# Swaps at the Interface Between an Fv and a DUF2288 Domain Protein

## Starting design

The target is a DUF2288 domain-containing protein from Gammaproteobacteria; DUF marks a domain of unknown function. The binder is an antibody Fv, made of a VH and a VL. All structures and binding outcomes here are computed by a prediction model; none was measured in a laboratory. Residues are numbered sequentially along each chain as shown, not by an antibody scheme.

Target sequence: MSVLDDPNLDLESRLNGQTGRIGWHELERYYARGVVRQVAKGLDLIAVGKAIIDNDQTQVEAWINNEQLRVPEDDQALAWHERNAELWALVIAPWVLVQEA

Starting binder sequence: VH: EVQLQQSGPELVKPGASVKISCKTSGYIFSDDFMYWVKQSLGKSLEWIGGNNHYIDHTTYKQFFKGKATLTVDKSSSTAYMELRSLTSEDSAVYYCARADILHAGTMEFWGQGTSVTVSS VL: DIVMTQSQKFMSTSVGDRVSVTCKSSQNGLDPFAWYQQKPGQSPKALIYSADNRESGVPDHFTGSGSGTDFTLTISNVQSADLAEYFCQQNFLNQLTFGGGTKLEIK

Modelled complex:
Amino acid sequence: MSVLDDPNLDLESRLNGQTGRIGWHELERYYARGVVRQVAKGLDLIAVGKAIIDNDQTQVEAWINNEQLRVPEDDQALAWHERNAELWALVIAPWVLVQEA
Amino acid sequence: EVQLQQSGPELVKPGASVKISCKTSGYIFSDDFMYWVKQSLGKSLEWIGGNNHYIDHTTYKQFFKGKATLTVDKSSSTAYMELRSLTSEDSAVYYCARADILHAGTMEFWGQGTSVTVSS
Amino acid sequence: DIVMTQSQKFMSTSVGDRVSVTCKSSQNGLDPFAWYQQKPGQSPKALIYSADNRESGVPDHFTGSGSGTDFTLTISNVQSADLAEYFCQQNFLNQLTFGGGTKLEIK
Repeated sequence: MSVLDDPNLDLESRLNGQTGRIGWHELERYYARGVVRQVAKGLDLIAVGKAIIDNDQTQVEAWINNEQLRVPEDDQALAWHERNAELWALVIAPWVLVQEA
Repeated sequence: EVQLQQSGPELVKPGASVKISCKTSGYIFSDDFMYWVKQSLGKSLEWIGGNNHYIDHTTYKQFFKGKATLTVDKSSSTAYMELRSLTSEDSAVYYCARADILHAGTMEFWGQGTSVTVSS
Repeated sequence: DIVMTQSQKFMSTSVGDRVSVTCKSSQNGLDPFAWYQQKPGQSPKALIYSADNRESGVPDHFTGSGSGTDFTLTISNVQSADLAEYFCQQNFLNQLTFGGGTKLEIK
């Protein structure tokens, strides 16, 4: 059975099921490749993921311009490294979205 | 080592359907994307759509919605693309390609291509 | 739709030369950006991801650069094996668009 487009599941439910808590040490290789984007705490990680999948360029650009979706600074990444911080993570091409718990 | 082996060439009549297979060596349903690309003679590459295995989601370029159906069979590590209601404009080489997020979704591994010829 | 424009369809050069293949996107600020090489009769091969990162096994005479809407693939010290067509590609929020291609001919 193919489960890729189960008609009884919506995108939001699938994204919620794929969002997980991951230690920073496992995320560092993605950060080194420049694909990690930090989602601000006041923003819904699932809503961001859905907007990216739906190609909502206006909304995503607005978040980038307001620094609600941004590359983590090196000093932030170092702090996460030192304590192996657990972050919420969601893989959405072209990015790995992370959010502090 | 990732390898993608596509099914052989197809010669078909207008109005028919064709289903192209893309068998991977190794696991394709974890931490990857499977994309499909069309290349007509004398034209550029056109992205058709893809299976996002990170979130179990299939995305299509709008033009190909209704023309192409992309499916996967996890047990055989095989992806499929079905093209329906074929016309001469569907004559092309079709590629499957695998990507992952560590390369920002770049299609790093390609199948050898499947030629589809729709004869009138 | 997002349009990727490679303004030169053909470029002719000699071994040892330096060549720049250009690509312009109709939309600013959406990463990532990639370059592909396709030799006659072969499948495309990825060269560059994220605008300036070489794929494993790609010779270092290929260099990607650019940002925003303007991107360049530079081939320094061109070799006969570089005879190919070159395509740019951008992933705009899971919508992938290719440029029209640039054929590099070696004298």

The predicted site combines target helices, strands and the loop around A93 and P94. In VH, I55 packs against L15, Q18, I53 and I92, while H57 reaches L11, I53 and R14. I101 sits among Y30, V91, P94, W95 and V96, and its neighbor L102 lies against R29 and Y30. In VL, L93 covers I52, N55, Q57 and V60, Q27 hydrogen-bonds to Q57, and P32 rests on P94. This starting binder is the first parent sequence.

## VH I101F

Carrying VH I101F, the binder is predicted to bind worse than the parent sequence. I101, in CDR-H3, packs against five target residues: Y30, V91, P94, W95 and V96. The model does not place F101 reliably, so its new contacts cannot be read. Both side chains are hydrophobic, so a likely reason is size: the bulkier aromatic ring may not fit where isoleucine does. I101 stays.

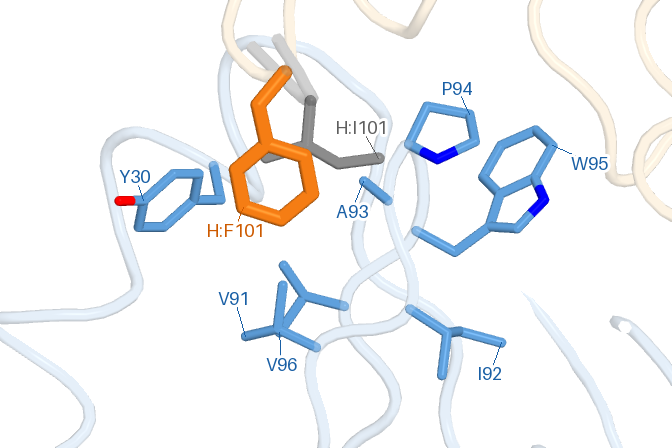
VH I101F, with the old side chain gray, the new one orange and target residues blue, including Y30, P94 and W95. Here and below, any dashes link polar atoms that lie close in one sampled model; the discussion ignores those that don't recur across predictions.

## VH T58R

Predicted binding after VH T58R is about the same. T58, in CDR-H2, has no lasting contact with the target, and neither does R58. The swap adds a long, positively charged side chain without giving it a partner, which probably explains the small effect. Elsewhere, VH I55 no longer packs on I92. The parent sequence is unchanged.

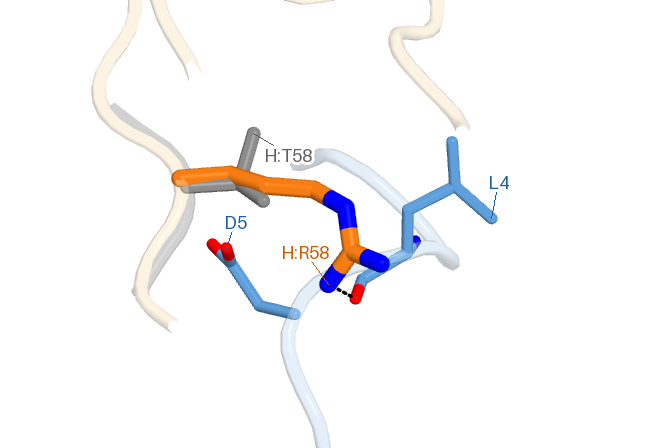
VH T58R, shown with target residues L4 and D5.

## VL Q27M and VL L93F

The model says VL Q27M and VL L93F together leave the interface with the target about as strong as before. In CDR-L1, Q27 hydrogen-bonds to Q57; M27 instead packs against E61. In CDR-L3, L93 touches I52, N55, Q57 and V60, whereas F93 covers I52, V60, L69 and W95. VH I101 also loses its packing on V91 and W95. Gains and losses may offset each other, but the pair cannot show what either swap does alone. Neither is kept.

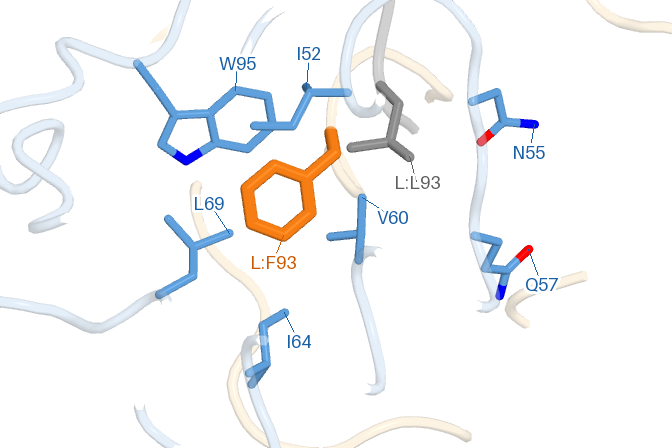
VL L93F, shown with target residues including I52, V60, L69 and W95.

## VH T58S

Carrying VH T58S, the binder is predicted to bind about as well as the parent sequence. This swap trims the same CDR-H2 position to a smaller hydroxyl side chain. S58, like T58, makes no steady contact with the target, so little was at stake there. The packing of VH I55 on I92 is again lost. T58 remains.

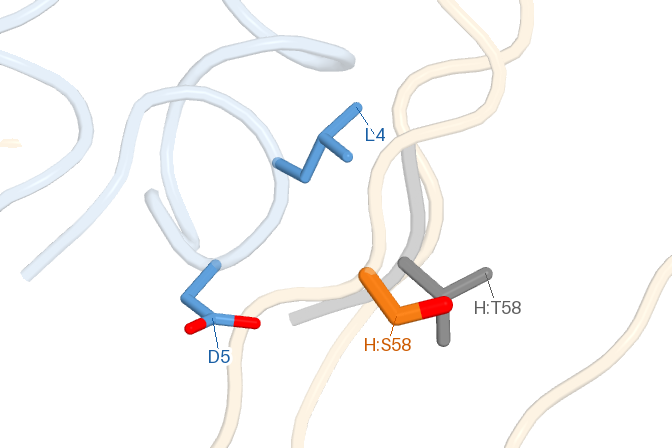
VH T58S, shown with target residues L4 and D5.

## VH H53M

Predicted binding after VH H53M is about the same. H53 lies in CDR-H2 but makes no steady target contact, and M53 finds none either. Exchanging a polar ring for a flexible hydrophobic chain therefore seems to matter little here. The one recorded change is in the other chain, where VL Q27 gains a hydrogen bond to E61. H53 stays.

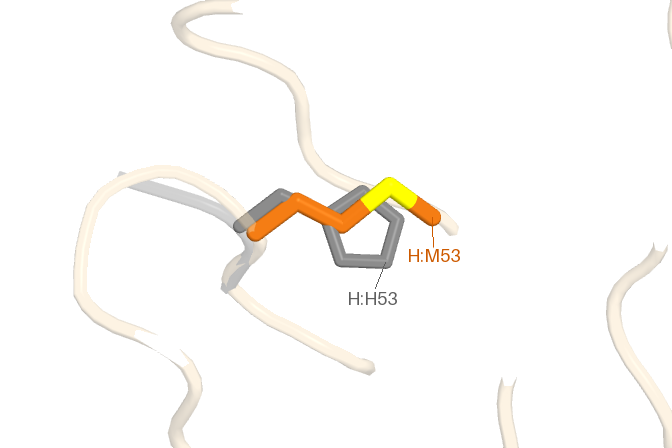
VH H53M, with the old binder laid onto the new pose; no target residue is close enough to be drawn.

## VH I55E

The model says VH I55E weakens the interface with the target by a large margin. I55, in CDR-H2, packs on L15, Q18, I53 and I92, a mostly hydrophobic setting. E55 has no reliable predicted placement. The likely problem is charge: glutamate would have to give up water to sit among leucine and isoleucine side chains, with little in return. I55 is retained.

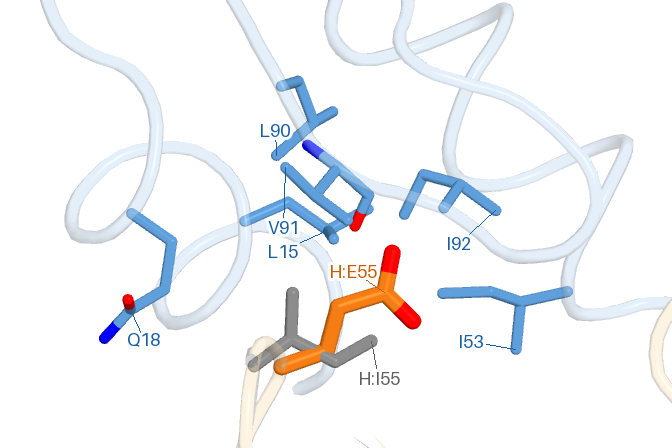
VH I55E, with the variant laid onto the earlier design's pose, near target residues including L15, Q18, I53 and I92.

## VH A104T

Carrying VH A104T, the binder is predicted to bind worse than the parent sequence. A104, in CDR-H3, makes only marginal contact with V35 and P94. The model gives no dependable position for T104. Threonine is larger and more polar than alanine, so crowding is a plausible cause, though the missing placement leaves that open. A104 stays.

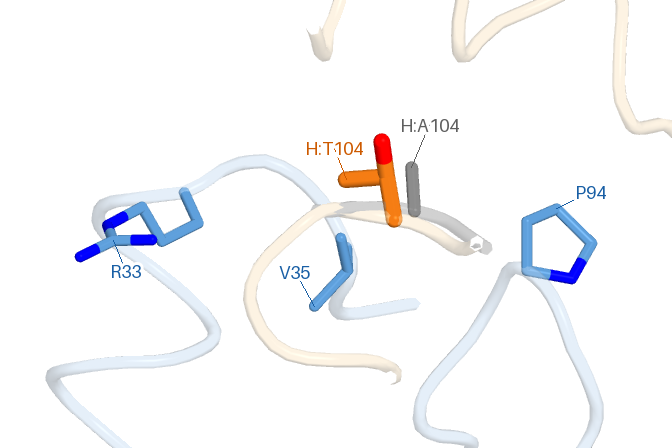
VH A104T, shown with target residues R33, V35 and P94.

## VL N94S

Predicted binding after VL N94S is stronger. N94, in CDR-L3, only grazes I52, I53, I92 and A93. S94 engages the helix end more fully: its backbone hydrogen-bonds to the backbone of I52, its side chain hydrogen-bonds to the backbone of I52 and I53, and it packs on I53. A small polar side chain probably suits this spot, where exposed backbone is available. The loss of VH I55 packing on I92 does not cancel the gain. N94S is carried forward in the new parent sequence.

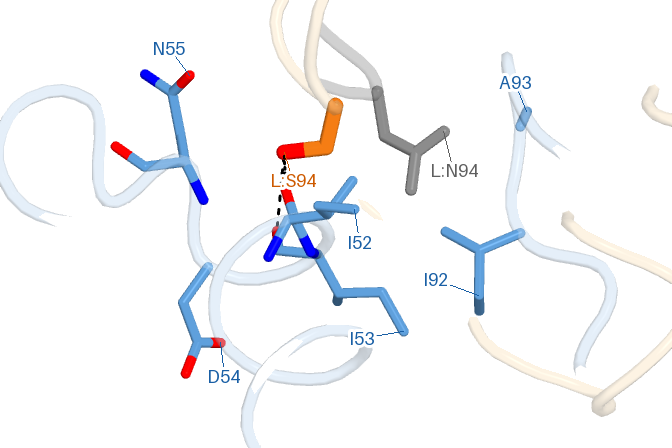
VL N94S, shown with target residues including I52, I53 and N55.

## VL P32Y

The model says VL P32Y strengthens the interface with the target. P32, in CDR-L1, packs only on P94. Y32 packs on V35, R37, P94 and W95, and its side chain hydrogen-bonds to the backbone of V35. VL F92 also gains a backbone hydrogen bond to W95, while VH I101 trades V91 for V96. The wider contact of an aromatic, partly polar side chain may contribute to the improvement. P32Y joins N94S in the parent sequence.

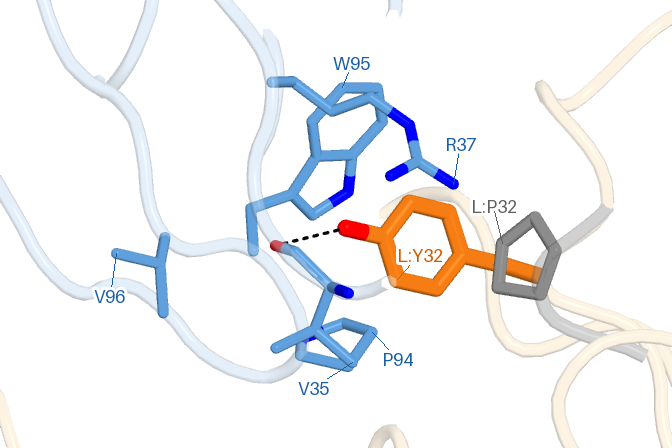
VL P32Y, shown with target residues V35, R37, P94, W95 and V96.

## VL L30I

Carrying VL L30I, the binder is predicted to bind far worse than the parent sequence. L30, in CDR-L1, packs on R37, I64, L69 and W95, and its backbone hydrogen-bonds to R37. I30 keeps no steady target contact. The two residues are equally greasy and equal in size, so side-chain shape is the likelier issue. Other contacts go too, including the hydrogen bond from VL Y32 to the backbone of V35. L30 is kept.

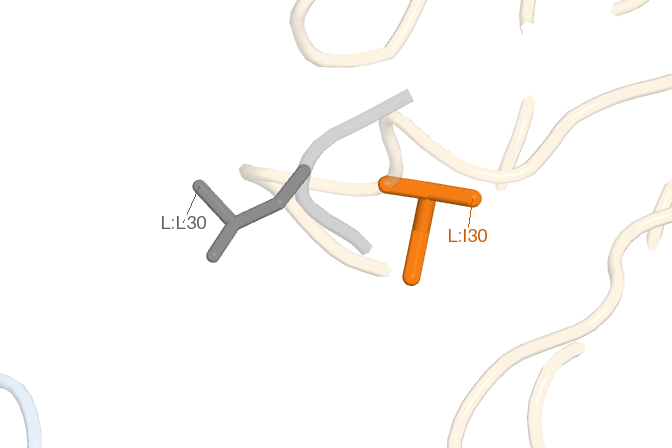
VL L30I, with the old binder laid onto the new pose; no target residue is close enough to be drawn.

## VH D31S and VH G105V

Predicted binding after VH D31S and VH G105V together is far weaker. Position 31, in CDR-H1, has no steady target contact before or after. In CDR-H3, G105 barely reaches P94, while V105 packs on A93. That local gain comes with a loss in VL, where L30 gives up its backbone hydrogen bond to R37 and its packing there. The added bulk at 105 may disturb the fit, but the pair was not separated. Both swaps are dropped.

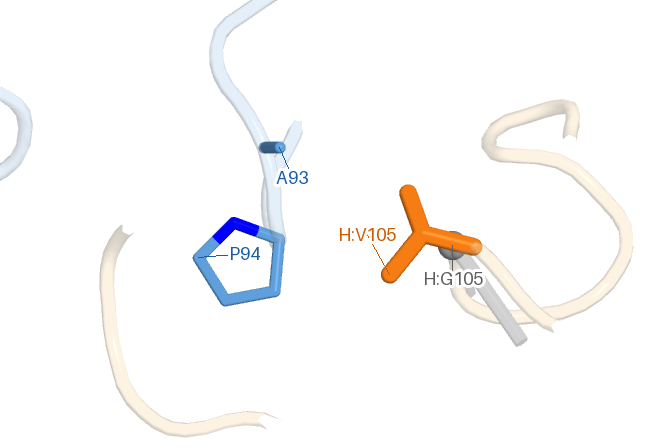
VH G105V, shown with target residues A93 and P94.

## VL Q27K

The model says VL Q27K weakens the interface with the target. In the current parent sequence, Q27 packs on E61. K27 forms a salt bridge with that same residue, as opposite charges would suggest. Yet VL L30 loses its backbone hydrogen bond to R37 and its packing on R37 and I64. One reading is that the new charge pair does not repay those losses. Q27 remains.

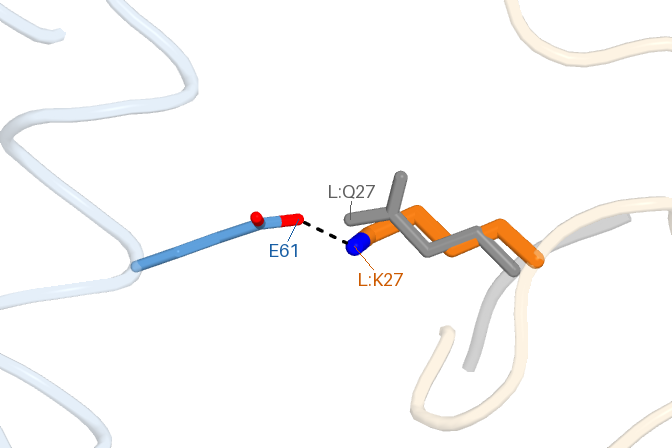
VL Q27K, with the old binder laid onto the new pose, near target residue E61.

## VH F33K and VH D56N

Carrying VH F33K and VH D56N, the binder is predicted to bind far worse than the parent sequence. F33, in CDR-H1, packs on A93; D56, in CDR-H2, lies at the edge of contact with R14. Neither replacement is placed with confidence. Lysine puts a charge where an aromatic ring met alanine, and asparagine removes a negative charge near an arginine. Either could hurt, and the result does not divide the blame. Both original residues stay.

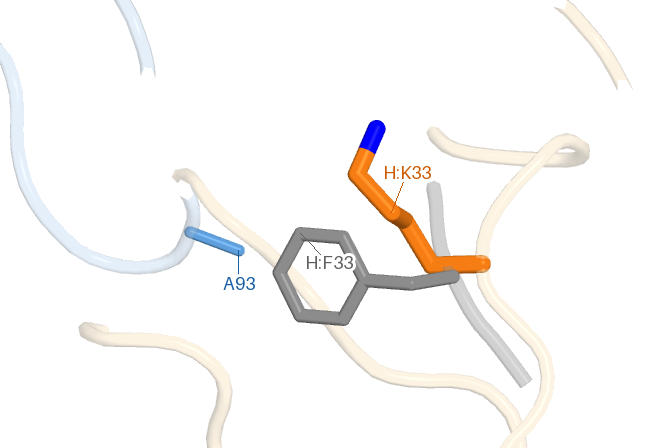
VH F33K, with the variant laid onto the earlier design's pose, near target residue A93.

## VH L102D and VH A104Y

Predicted binding after VH L102D and VH A104Y together is far weaker. L102 packs on R29, Y30 and R33 and makes a backbone hydrogen bond to R33, while A104 only skims V35 and P94. The model places neither D102 nor Y104 reliably. Aspartate gives up leucine's hydrophobic surface, and tyrosine is much bulkier than alanine; either change may be responsible. The parent sequence keeps L102 and A104.

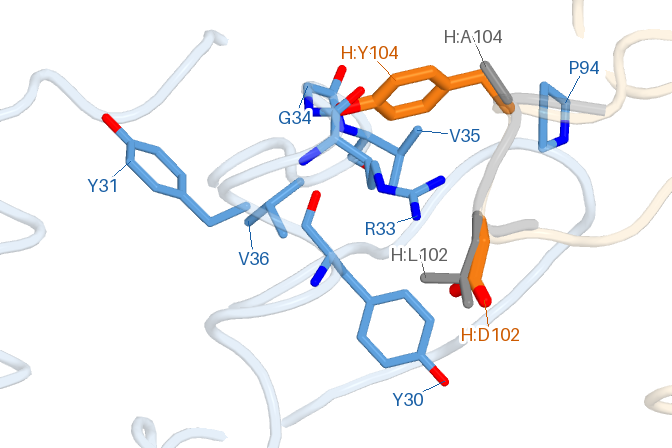
VH L102D and VH A104Y, with the variant laid onto the earlier design's pose, near target residues including Y30, R33, V35 and P94.

## VH Y54S and VL Y32A

The model says VH Y54S and VL Y32A together strengthen the interface with the target. Y54, in CDR-H2, packs on V91, while S54 makes only slight contact with Q18 and A93. In CDR-L1, Y32 reaches V35, R37, P94 and W95; A32 keeps only W95. VL Q27 gains a hydrogen bond to Q57, but VL S94 loses one to the backbone of N55. These contacts do not explain the improvement, and the pair leaves each swap's share unknown. Both are carried forward alongside N94S, with A32 replacing Y32.

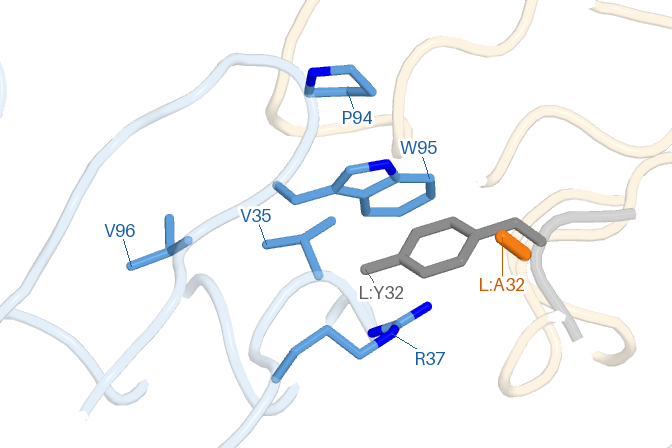
VL Y32A, shown with target residues V35, R37, P94, W95 and V96.

## VL D31L

Carrying VL D31L, the binder is predicted to bind far worse than the parent sequence. D31, in CDR-L1, sits at the margin of R37, and L31 has no steady target contact. Losing a negative charge near an arginine may be part of the cause. The backbone hydrogen bonds from VL D1 to Q57 and from VL L30 to R37 also disappear, despite new packing on P94 by A32 and N91. D31 stays.

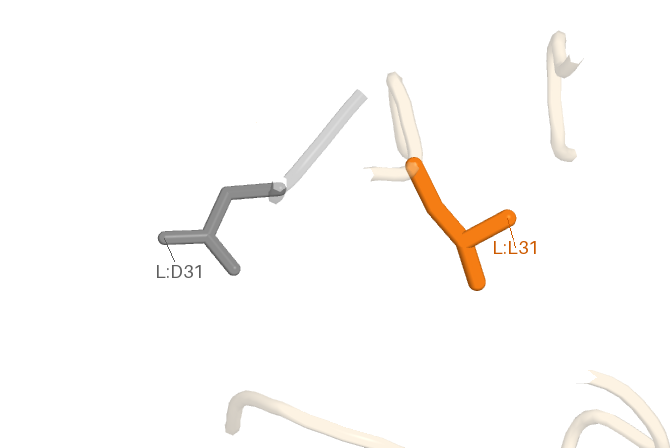
VL D31L; no target residue is close enough to be drawn.

## VH H103Y and VL F92Y

Predicted binding after VH H103Y and VL F92Y together is weaker. In CDR-H3, H103 hardly meets R33, whereas Y103 packs on it. In CDR-L3, F92 packs on V60, I64 and W95 and makes a backbone hydrogen bond to W95; Y92 packs on Q57 and W95 and loses the rest. Tyrosine's added polarity may suit V60 and I64 less well, but the two swaps were not tested apart. Neither is adopted.

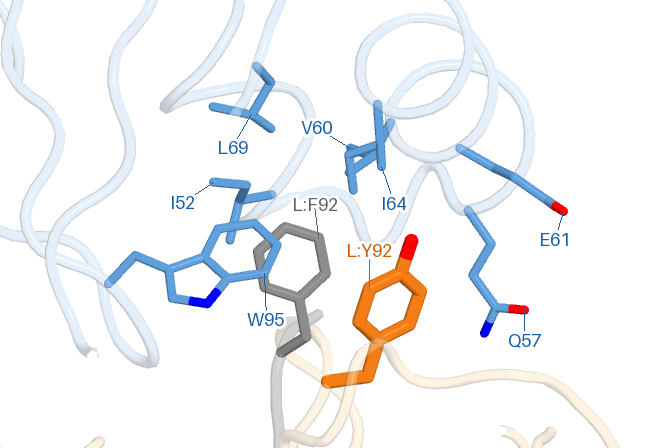
VL F92Y, shown with target residues including Q57, V60, I64 and W95.

## Final design

The overall best design carries VH Y54S, VL P32A and VL N94S relative to the start, and its predicted gain over that start is large.

Final binder sequence: VH: EVQLQQSGPELVKPGASVKISCKTSGYIFSDDFMYWVKQSLGKSLEWIGGNNHSIDHTTYKQFFKGKATLTVDKSSSTAYMELRSLTSEDSAVYYCARADILHAGTMEFWGQGTSVTVSS VL: DIVMTQSQKFMSTSVGDRVSVTCKSSQNGLDAFAWYQQKPGQSPKALIYSADNRESGVPDHFTGSGSGTDFTLTISNVQSADLAEYFCQQNFLSQLTFGGGTKLEIK

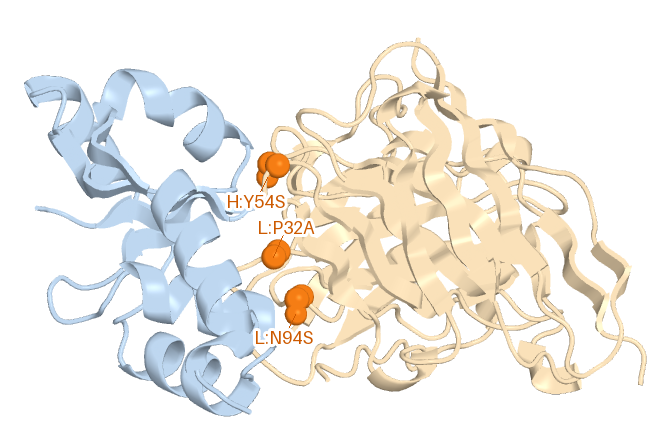
The whole final complex, with the target pale blue, the binder pale orange and the side chains that differ from the start as orange spheres.

## What this target wants from a binder

The predictions favor a hydrophobic core in both chains. In VH, I55 faces R14 and Q18, I101 faces Y30 and P94, and L102 faces Y30. Glutamate at 55 and phenylalanine at 101 are each disfavored alone. Aspartate at 102 also fares badly, but only alongside A104Y. F33, which packs on A93 and P94, is best left aromatic on present evidence, though lysine there was tried only with D56N.

In VL, L30 deserves the most care. It packs on R37, I64, L69 and R70, and even isoleucine is a poor substitute. Every design that loses its backbone hydrogen bond to R37 is predicted to bind worse. F92 and L93 supply further hydrophobic contact around V60, while D31 is best kept acidic near R37.

Small residues are favored at some positions. Serine at VL 94 meets the backbone of I52 and I53. Alanine at VH 104 is preferred over threonine, and tyrosine there failed only in a pair. At VL 32, tyrosine improves on proline, yet alanine is part of a still better pair, so contact area alone is a poor guide.

Some positions are forgiving: VH 53 and 58 lack steady target contacts, and the swaps tried there change little. At VL 27, glutamine is favored over lysine, even though lysine pairs with E61. Above all, the predictions favor avoiding charge in the hydrophobic core, added bulk in tight parts of CDR-H3, and any new contact that costs L30 its place.